The target was a reductase C-terminal domain-containing protein from Alphaproteobacteria, possibly represented here by a single domain. Its binding site combined aromatic side chains in a helical stretch, exposed strands and neighboring loops.

Target sequence: MQSSYKPYPWFWSDQFDVKLQIAGLNNGYDQTLVRKGAREGGQSVWYFKKGTLIAVDAMNDATSYLIASRLIRNKVSPSAEIVVDSNYNLKSLLN

The binder was a 120-residue nanobody (VHH), with starting sequence: QVQLVETGGGLVQAGGSLRLSCAASGNISGIYQMGWFRQAPGKQRELVAAIRRNGLINYADSVKGRFTISRDNTKGSVYLQMNSLKPEDTAVYYCAALARVSGTYYRKYWGRGTQVTVSS

Co-folded model of the target and the binder:
């Protein structure tokens, strides 16, 4: 079975208000990946351009926003396998 | 702080086409995402199509290839072109927007809905 990187690019939560934190600029992306957040209703959308992480939209997921901001600044681009694995500790990427 | 008004609903024969329009007013510059949901009698409201400010689009599988969402960036308007309509597409169609209320906090706003009825 082919695991598709076709994005599920939009999450429509039943929450009345959403904390949306945006890291980077997503112009020119060619791939999106969705990562489930630890909180109910939390998620993040990770934008890549030719394998380079360029932006993340975090919804009710401040931890992912903070980590992604640092990754983008430091030009660290995690693999798709890491991004979609909600059990992977993203903080380990900040060393 | 965002108001949404849908137009373009109506009665159409199976195989026909309709174009829905949604006009946003109020704090349009704060809109992150707009889209269309639908609700048929006895069913839960479901996403039909959405478009983000950056142009990223998502469609429900049931409408892919038949419906096209588009946005007028200058007017805060979103459109849904619905082709090859089927009786299963009969529903009230709602425009929705995710828009900033303060800082990093965003809220979902809904229009009143417009009825689409597809007769066999």
């Amino acid at each position: 079975m082919q695991s598709s990187y076709k994005p599920y690019p939009w999450f429509w939560s039943d929450q009345f208000d959403v904390k949306l934190q945006i890291a980077g600029l997503n112009n020119g992306y060619d791939q999106t990946l969705v990562r489930k957040g630890a909180r109910e209703g939390g998620q993040s959308v990770w934008y890549f351009k030719k394998g380079t992480l360029i932006a993340v939209d975090a919804m009710n997921d401040a931890t992912s926003y903070l980590i992604a901001s640092r990754l983008i600044r430091n030009k660290v681009s995690p693999s798709a396998e890491i991004v979609v694995d909600s059990n992977y500790n993203l903080k380990s990427l900040l060393n | 702080q965002v108001q949404l008004v849908e137009t373009g609903g109506g009665l159409v024969q199976a195989g026909g086409s309709l174009r829905l329009s949604c006009a946003a007013s109020g704090n349009i510059s704060g809109i992150y995402q707009m889209g269309w949901f639908r609700q048929a009698p006895g069913k839960q409201r479901e996403l039909v199509a959405a478009i983000r400010r950056n142009g990223l689009i998502n469609y429900a599988d049931s409408v892919k290839g038949r419906f096209t969402i588009s946005r007028d960036n200058t007017k805060g308007s979103v459109y849904l072109q619905m082709n090859s309509l089927k009786p299963e597409d009969t529903a009230v169609y709602y425009c929705a927007a995710l828009a900033r209320v303060s800082g990093t906090y965003y809220r979902k706003y809904w229009g009143r809905g417009t009825q689409v009825t597809v007769s066999s």

Residues were numbered sequentially along each chain, without an antibody numbering scheme. All structures and effects on binding were computed, and none was measured. Each mutant was made from, and compared with, the best design so far, termed the baseline.

In the starting model, binder CDR3 residues 104 to 108 ran along target residues 12 to 21, pairing backbones with target Val18 and Leu20. Binder Gln33, Phe37, Ala96 and Lys108 surrounded target Trp12, while CDR2 lay against target Pro9, Asn26, Tyr29 and Tyr47.

Tyr32Val/Thr104Val, in CDR1 and CDR3, scored below the baseline. Tyr32 had packed on target Leu20 and Asp57 and hydrogen-bonded to the latter, while Thr104 had paired with the backbone of target Leu20 and packed on Gln21. Valine offers no hydroxyl at either position, but the mutant could not be placed reliably on the target, and the effects of the two edits could not be separated.

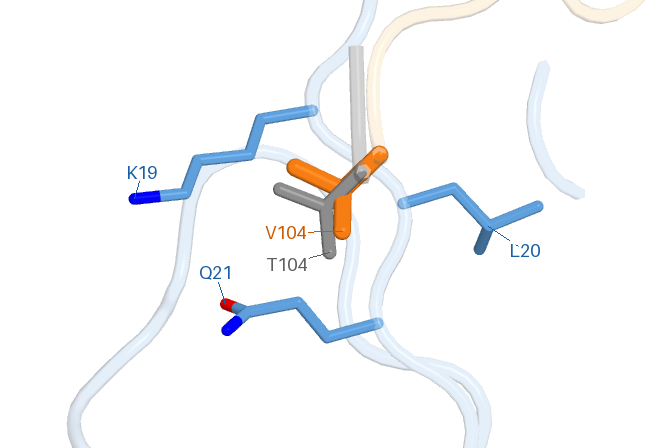
Thr104Val near target Lys19, Leu20 and Gln21, with the old side chain in gray, the new one in orange and target residues in blue. The close-ups each come from a single predicted structure, whose polar contacts are dashed; the description keeps to bonds found in a majority of the models.

The CDR2 edit Leu56Gln was predicted to impair binding. Leucine had rested against target Pro9 and Tyr29, rings that a polar amide might complement less well. This explanation remained tentative because the mutant's binding mode was uncertain.

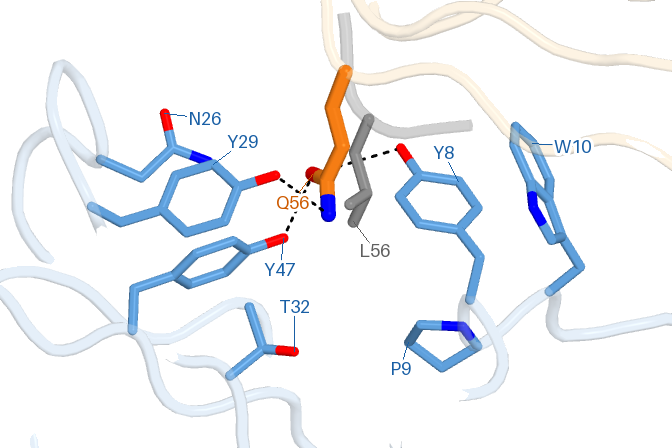
Leu56Gln among target Pro9, Trp10, Tyr29 and Tyr47.

Tyr106Ile, in CDR3, was inferior by the score. Tyrosine had packed on target Leu20 while its backbone hydrogen-bonded to target Val18. A shorter, β-branched side chain may have supported this arrangement poorly, although no dependable model of the complex was obtained.

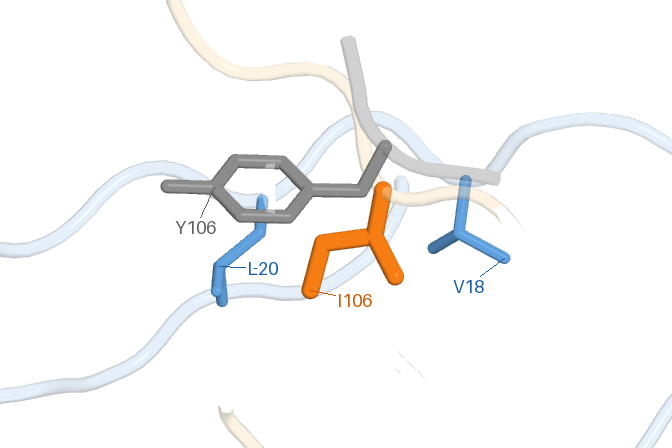
Tyr106Ile beside target Val18 and Leu20.

Gly55Asn, in CDR2, was predicted to improve binding greatly and became the baseline. Glycine had made no persistent contact, and asparagine only grazed target Tyr29. Nearby, however, binder Arg53 gained packing on target Ile22 and Asn26 and a salt bridge with target Asp57, while binder Gln33 left target Trp12. Replacing the flexible glycine may therefore have acted indirectly, by resettling the loop.

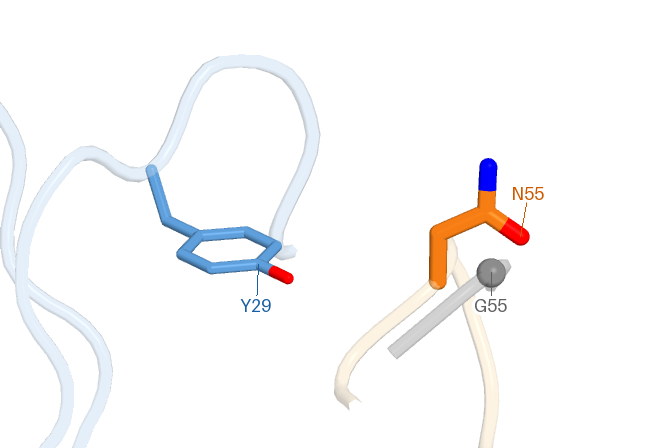
Gly55Asn next to target Tyr29.

The CDR2 mutant Asn58Asp/Tyr59Trp scored above the new baseline, and both edits were carried forward. Neither old side chain had maintained contact with the target in that baseline. Asp58 only brushed target Pro7, and Trp59 made no lasting contact. These contacts did not explain the gain, and neither edit could be credited alone.

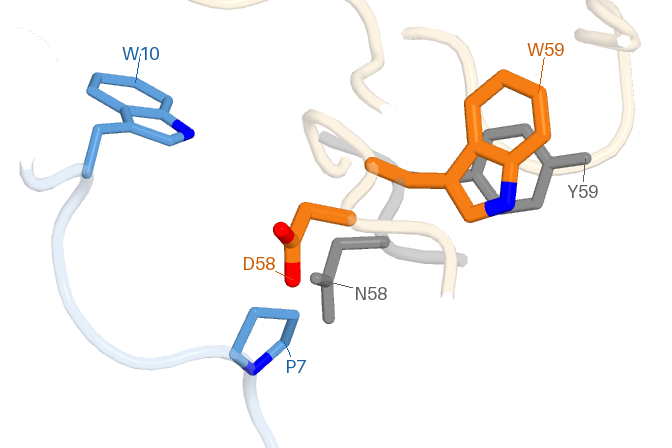
Asn58Asp/Tyr59Trp with target Pro7 and Trp10.

Tyr105Glu, in CDR3, was predicted to be strongly damaging. The tyrosine had packed on target Lys19. Glutamate might have paired with that lysine, but it instead lay close to the like charge of target Asp17. Lost packing and repulsion were plausible causes, and the backbone hydrogen bond from binder Leu56 to target Tyr29 also disappeared.

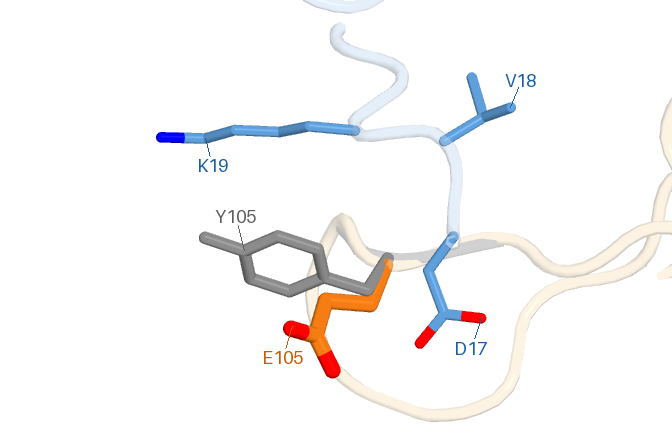
Tyr105Glu near target Asp17, Val18 and Lys19.

With Gln33Ile in CDR1, the nanobody was predicted to bind worse. Packing at this position moved from target Phe11 to Trp10. Binder Leu47 gained packing on target Tyr8, and binder Asn54 a hydrogen bond to target Tyr47. However, binder Tyr32 left target Ile22, and binder Arg53 lost its packing on target Asn26 and its salt bridge with Asp57. The branched side chain may have disturbed the fit of its neighbors.

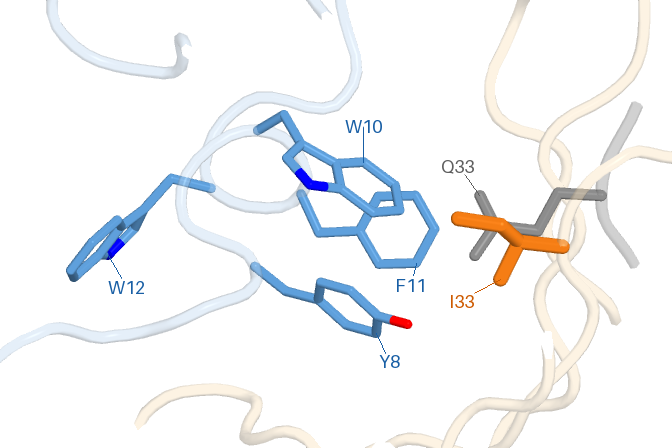
Gln33Ile among target Tyr8, Trp10, Phe11 and Trp12.

Arg53Lys/Leu56Trp, both in CDR2, scored far below the baseline. Arg53 had hydrogen-bonded to target Gly24 and Asn26 and formed the salt bridge with Asp57. Leu56 had packed on target Thr32 and Tyr47, with a backbone hydrogen bond to Tyr29. Lysine has fewer hydrogen-bond donors than arginine, and tryptophan needs much more room than leucine. Either could have mattered, but the mutant's placement was too uncertain to tell.

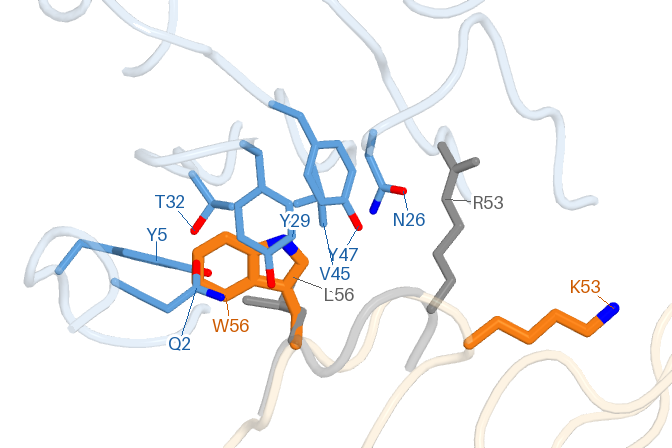
Arg53Lys/Leu56Trp laid onto the baseline pose, near target Asn26, Tyr29, Thr32 and Tyr47.

The CDR2 edit Arg52Gly was predicted to be tolerated, scoring about level with the baseline, and was not retained. By this stage the arginine only skirted target Val45, Tyr47, Asp57 and Met59. Glycine made no stable contact, and binder Ala96 gained packing on target Trp10. The long, charged side chain apparently contributed little in this background.

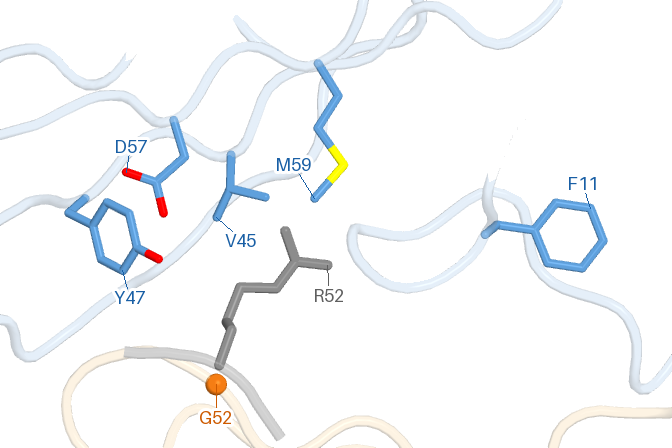
Arg52Gly with target Val45, Tyr47, Asp57 and Met59.

Ala97Tyr, at the base of CDR3, was inferior by the score. Neither alanine nor tyrosine held a contact with the target, and binder Leu47 gained packing on target Tyr8. The contacts thus left the decline unexplained, though the added bulk may have perturbed the nanobody itself.

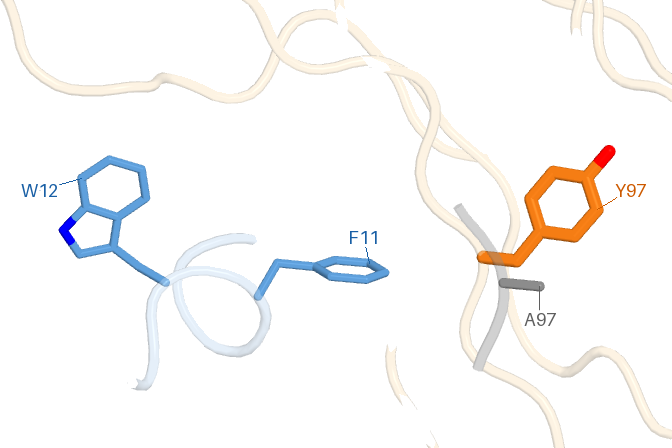
Ala97Tyr near target Phe11 and Trp12.

Asn54Ser, in CDR2, was predicted to be advantageous and entered the baseline. Asparagine had hydrogen-bonded to target Asn26 and packed on Asn26 and Tyr29. Serine kept the backbone hydrogen bond to target Tyr29, and both packed on and hydrogen-bonded to target Tyr47, suggesting that a small hydroxyl suited this spot. Binder Arg52 also gained a hydrogen bond to target Gln43. Binder Tyr32 left target Ile22, and binder Arg53 lost its Asn26 packing and Asp57 salt bridge. The same losses had accompanied Gln33Ile, so they were not necessarily costly in themselves.

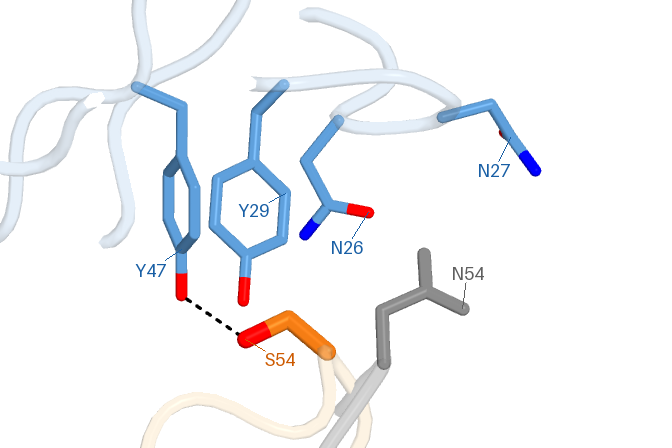
Ser54 replacing Asn54 (Asn54Ser) among target Asn26, Asn27, Tyr29 and Tyr47.

The CDR3 mutant Ala96Ser was predicted to bind worse. Alanine had packed on target Trp12, whereas serine made only marginal contact with target Phe11. The nanobody shifted on the target, bringing binder Leu47, Ser54 and Asp58 against target Trp12, Tyr29 and Pro7, respectively. A nonpolar methyl group probably suited the indole ring better than a hydroxyl did.

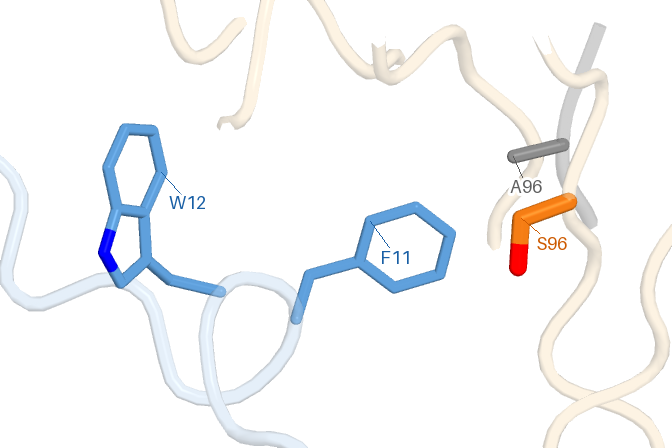
Ala96Ser beside target Phe11 and Trp12.

Leu98Glu, also in CDR3, was predicted to impair binding severely. Leucine had spanned target Trp12 and Val18, while glutamate left both and packed on target Trp10. A carboxylate is costly to remove from water and was probably a poor match for this hydrophobic patch.

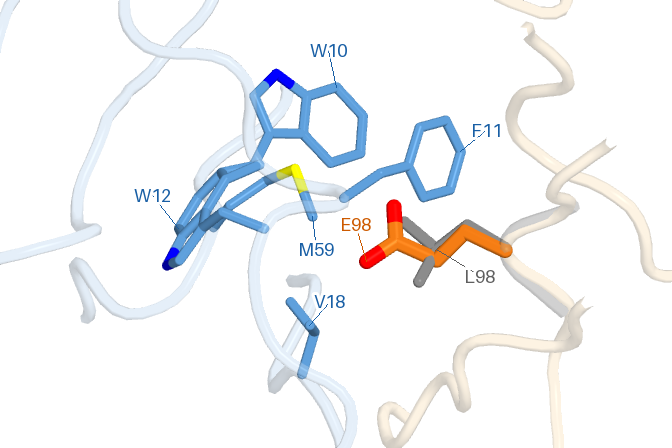
Leu98Glu among target Trp10, Trp12 and Val18.

Tyr106Val scored far below the baseline. Valine still packed on target Leu20 and added packing on Val18, but the backbone hydrogen bond with Val18 was lost. Binder Leu98 also left target Val18, although binder Arg53 gained packing on target Ile22. Together with Tyr106Ile, this suggested that β-branched aliphatic residues could not replace the ring in supporting this stretch of CDR3.

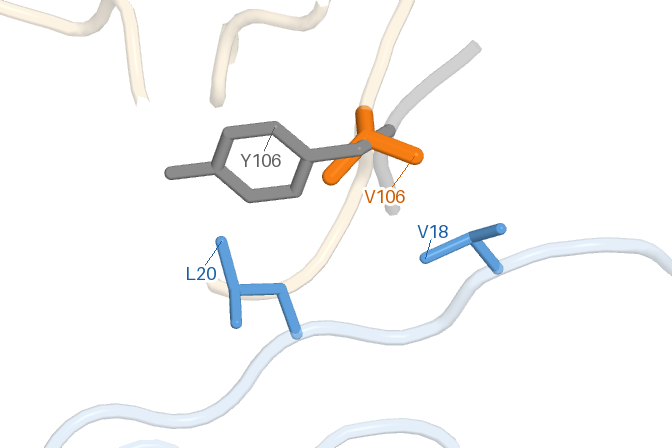
Tyr106Val against target Val18 and Leu20.

Leu98Val was predicted to be highly damaging. The shorter side chain packed on target Trp10 and Phe11 in place of Trp12 and Val18, and binder Tyr105 lost its packing on target Lys19. Hydrophobicity alone therefore seemed insufficient at position 98, where reach probably mattered too.

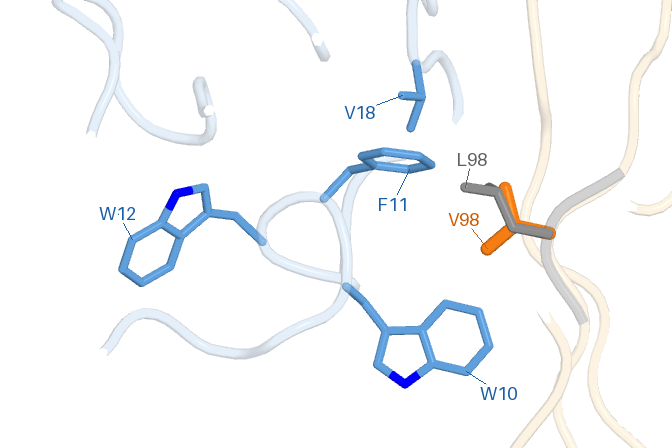
Leu98Val with target Trp10, Phe11, Trp12 and Val18.

Ser54Tyr/Leu98Ile was greatly inferior by the score. Tyr54 kept the backbone hydrogen bond to target Tyr29 but traded the serine's contacts with Tyr47 for packing on Asn26 and Asn27 and a hydrogen bond to Asn27. Ile98 packed on target Phe11 instead of Trp12 and Val18. That change resembled the other edits at position 98, but the contribution of each edit here was unresolved.

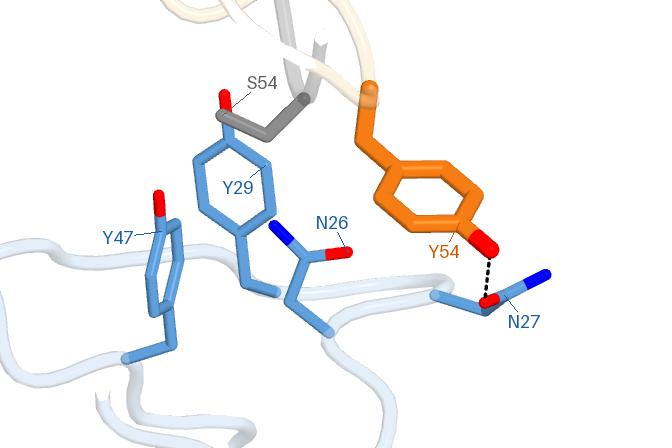
Ser54Tyr near target Asn26, Asn27, Tyr29 and Tyr47.

The Leu98Phe mutant was predicted to bind much worse. Phenylalanine retained packing on target Val18 but not on Trp12, and binder Arg52 lost its hydrogen bond to target Gln43. Every replacement of Leu98 had given up the Trp12 contact, suggesting that leucine's particular shape allowed it to engage both target residues.

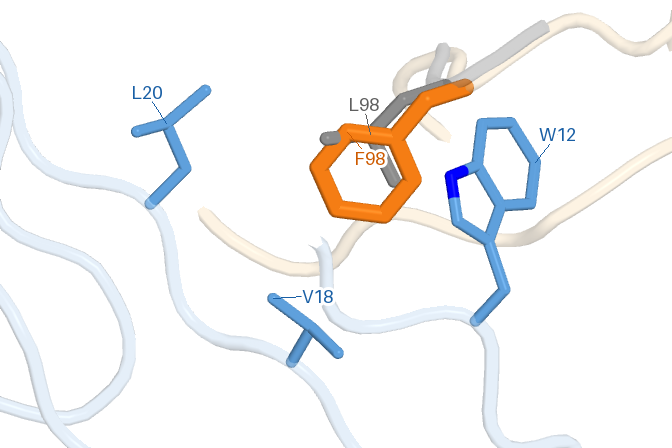
Leu98Phe beside target Trp12, Val18 and Leu20.

Thr104Val on its own was predicted to leave binding essentially unchanged and was not adopted. Valine, similar in shape to threonine, preserved the backbone pairing with target Leu20 and the packing on Gln21, and added packing on Lys19. The hydroxyl thus appeared dispensable. This pointed to Tyr32Val as the likelier liability in the earlier double mutant, although the baseline had since changed.

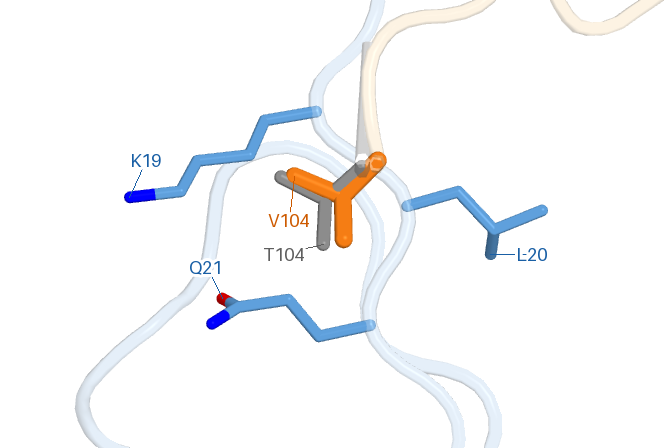
Thr104Val alongside target Lys19, Leu20 and Gln21.

The best design overall carried Asn54Ser/Gly55Asn/Asn58Asp/Tyr59Trp, all in CDR2. It scored far above the starting nanobody, and its interface was predicted with confidence.

Final sequence: QVQLVETGGGLVQAGGSLRLSCAASGNISGIYQMGWFRQAPGKQRELVAAIRRSNLIDWADSVKGRFTISRDNTKGSVYLQMNSLKPEDTAVYYCAALARVSGTYYRKYWGRGTQVTVSS

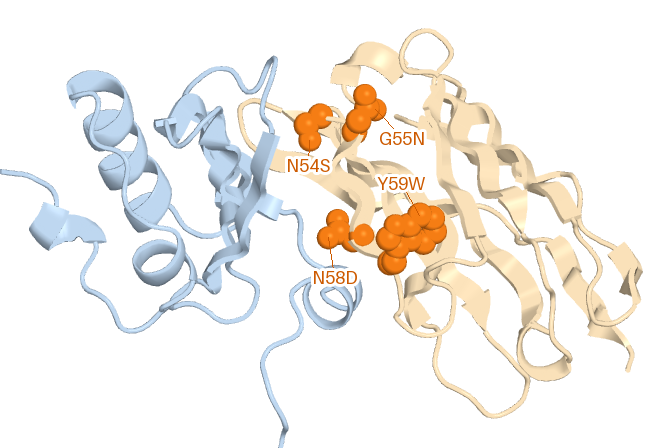
The final complex, with the target in pale blue, the binder in pale orange and the side chains that differ from the start as orange spheres.

Against this target, the predictions favored a binder that enclosed Trp12 and paired with the strand containing Val18 and Leu20. Around target Trp12, they favored a small nonpolar alanine at binder position 96 and a leucine at 98 that also reached target Val18, with binder Gln33, Phe37, Lys108 and Trp110 completing the enclosure. Along the strand, tyrosines were preferred at 105 and 106, while either threonine or valine maintained the backbone pairing at 104. Binder Arg107 formed a salt bridge with target Asp17 and binder Tyr32 hydrogen-bonded to target Asp57, though neither was edited alone.

In CDR2, the predictions favored a small hydroxyl side chain at 54 facing target Tyr47, asparagine over glycine at 55, leucine at 56, and Asp58 and Trp59 as a pair. Arginine at 52 appeared optional when tested. They disfavored glutamate near target Asp17 or the hydrophobic patch, isoleucine at 33, β-branched residues at 106, serine at 96, a bulky ring at 97, and every tested departure from leucine at 98.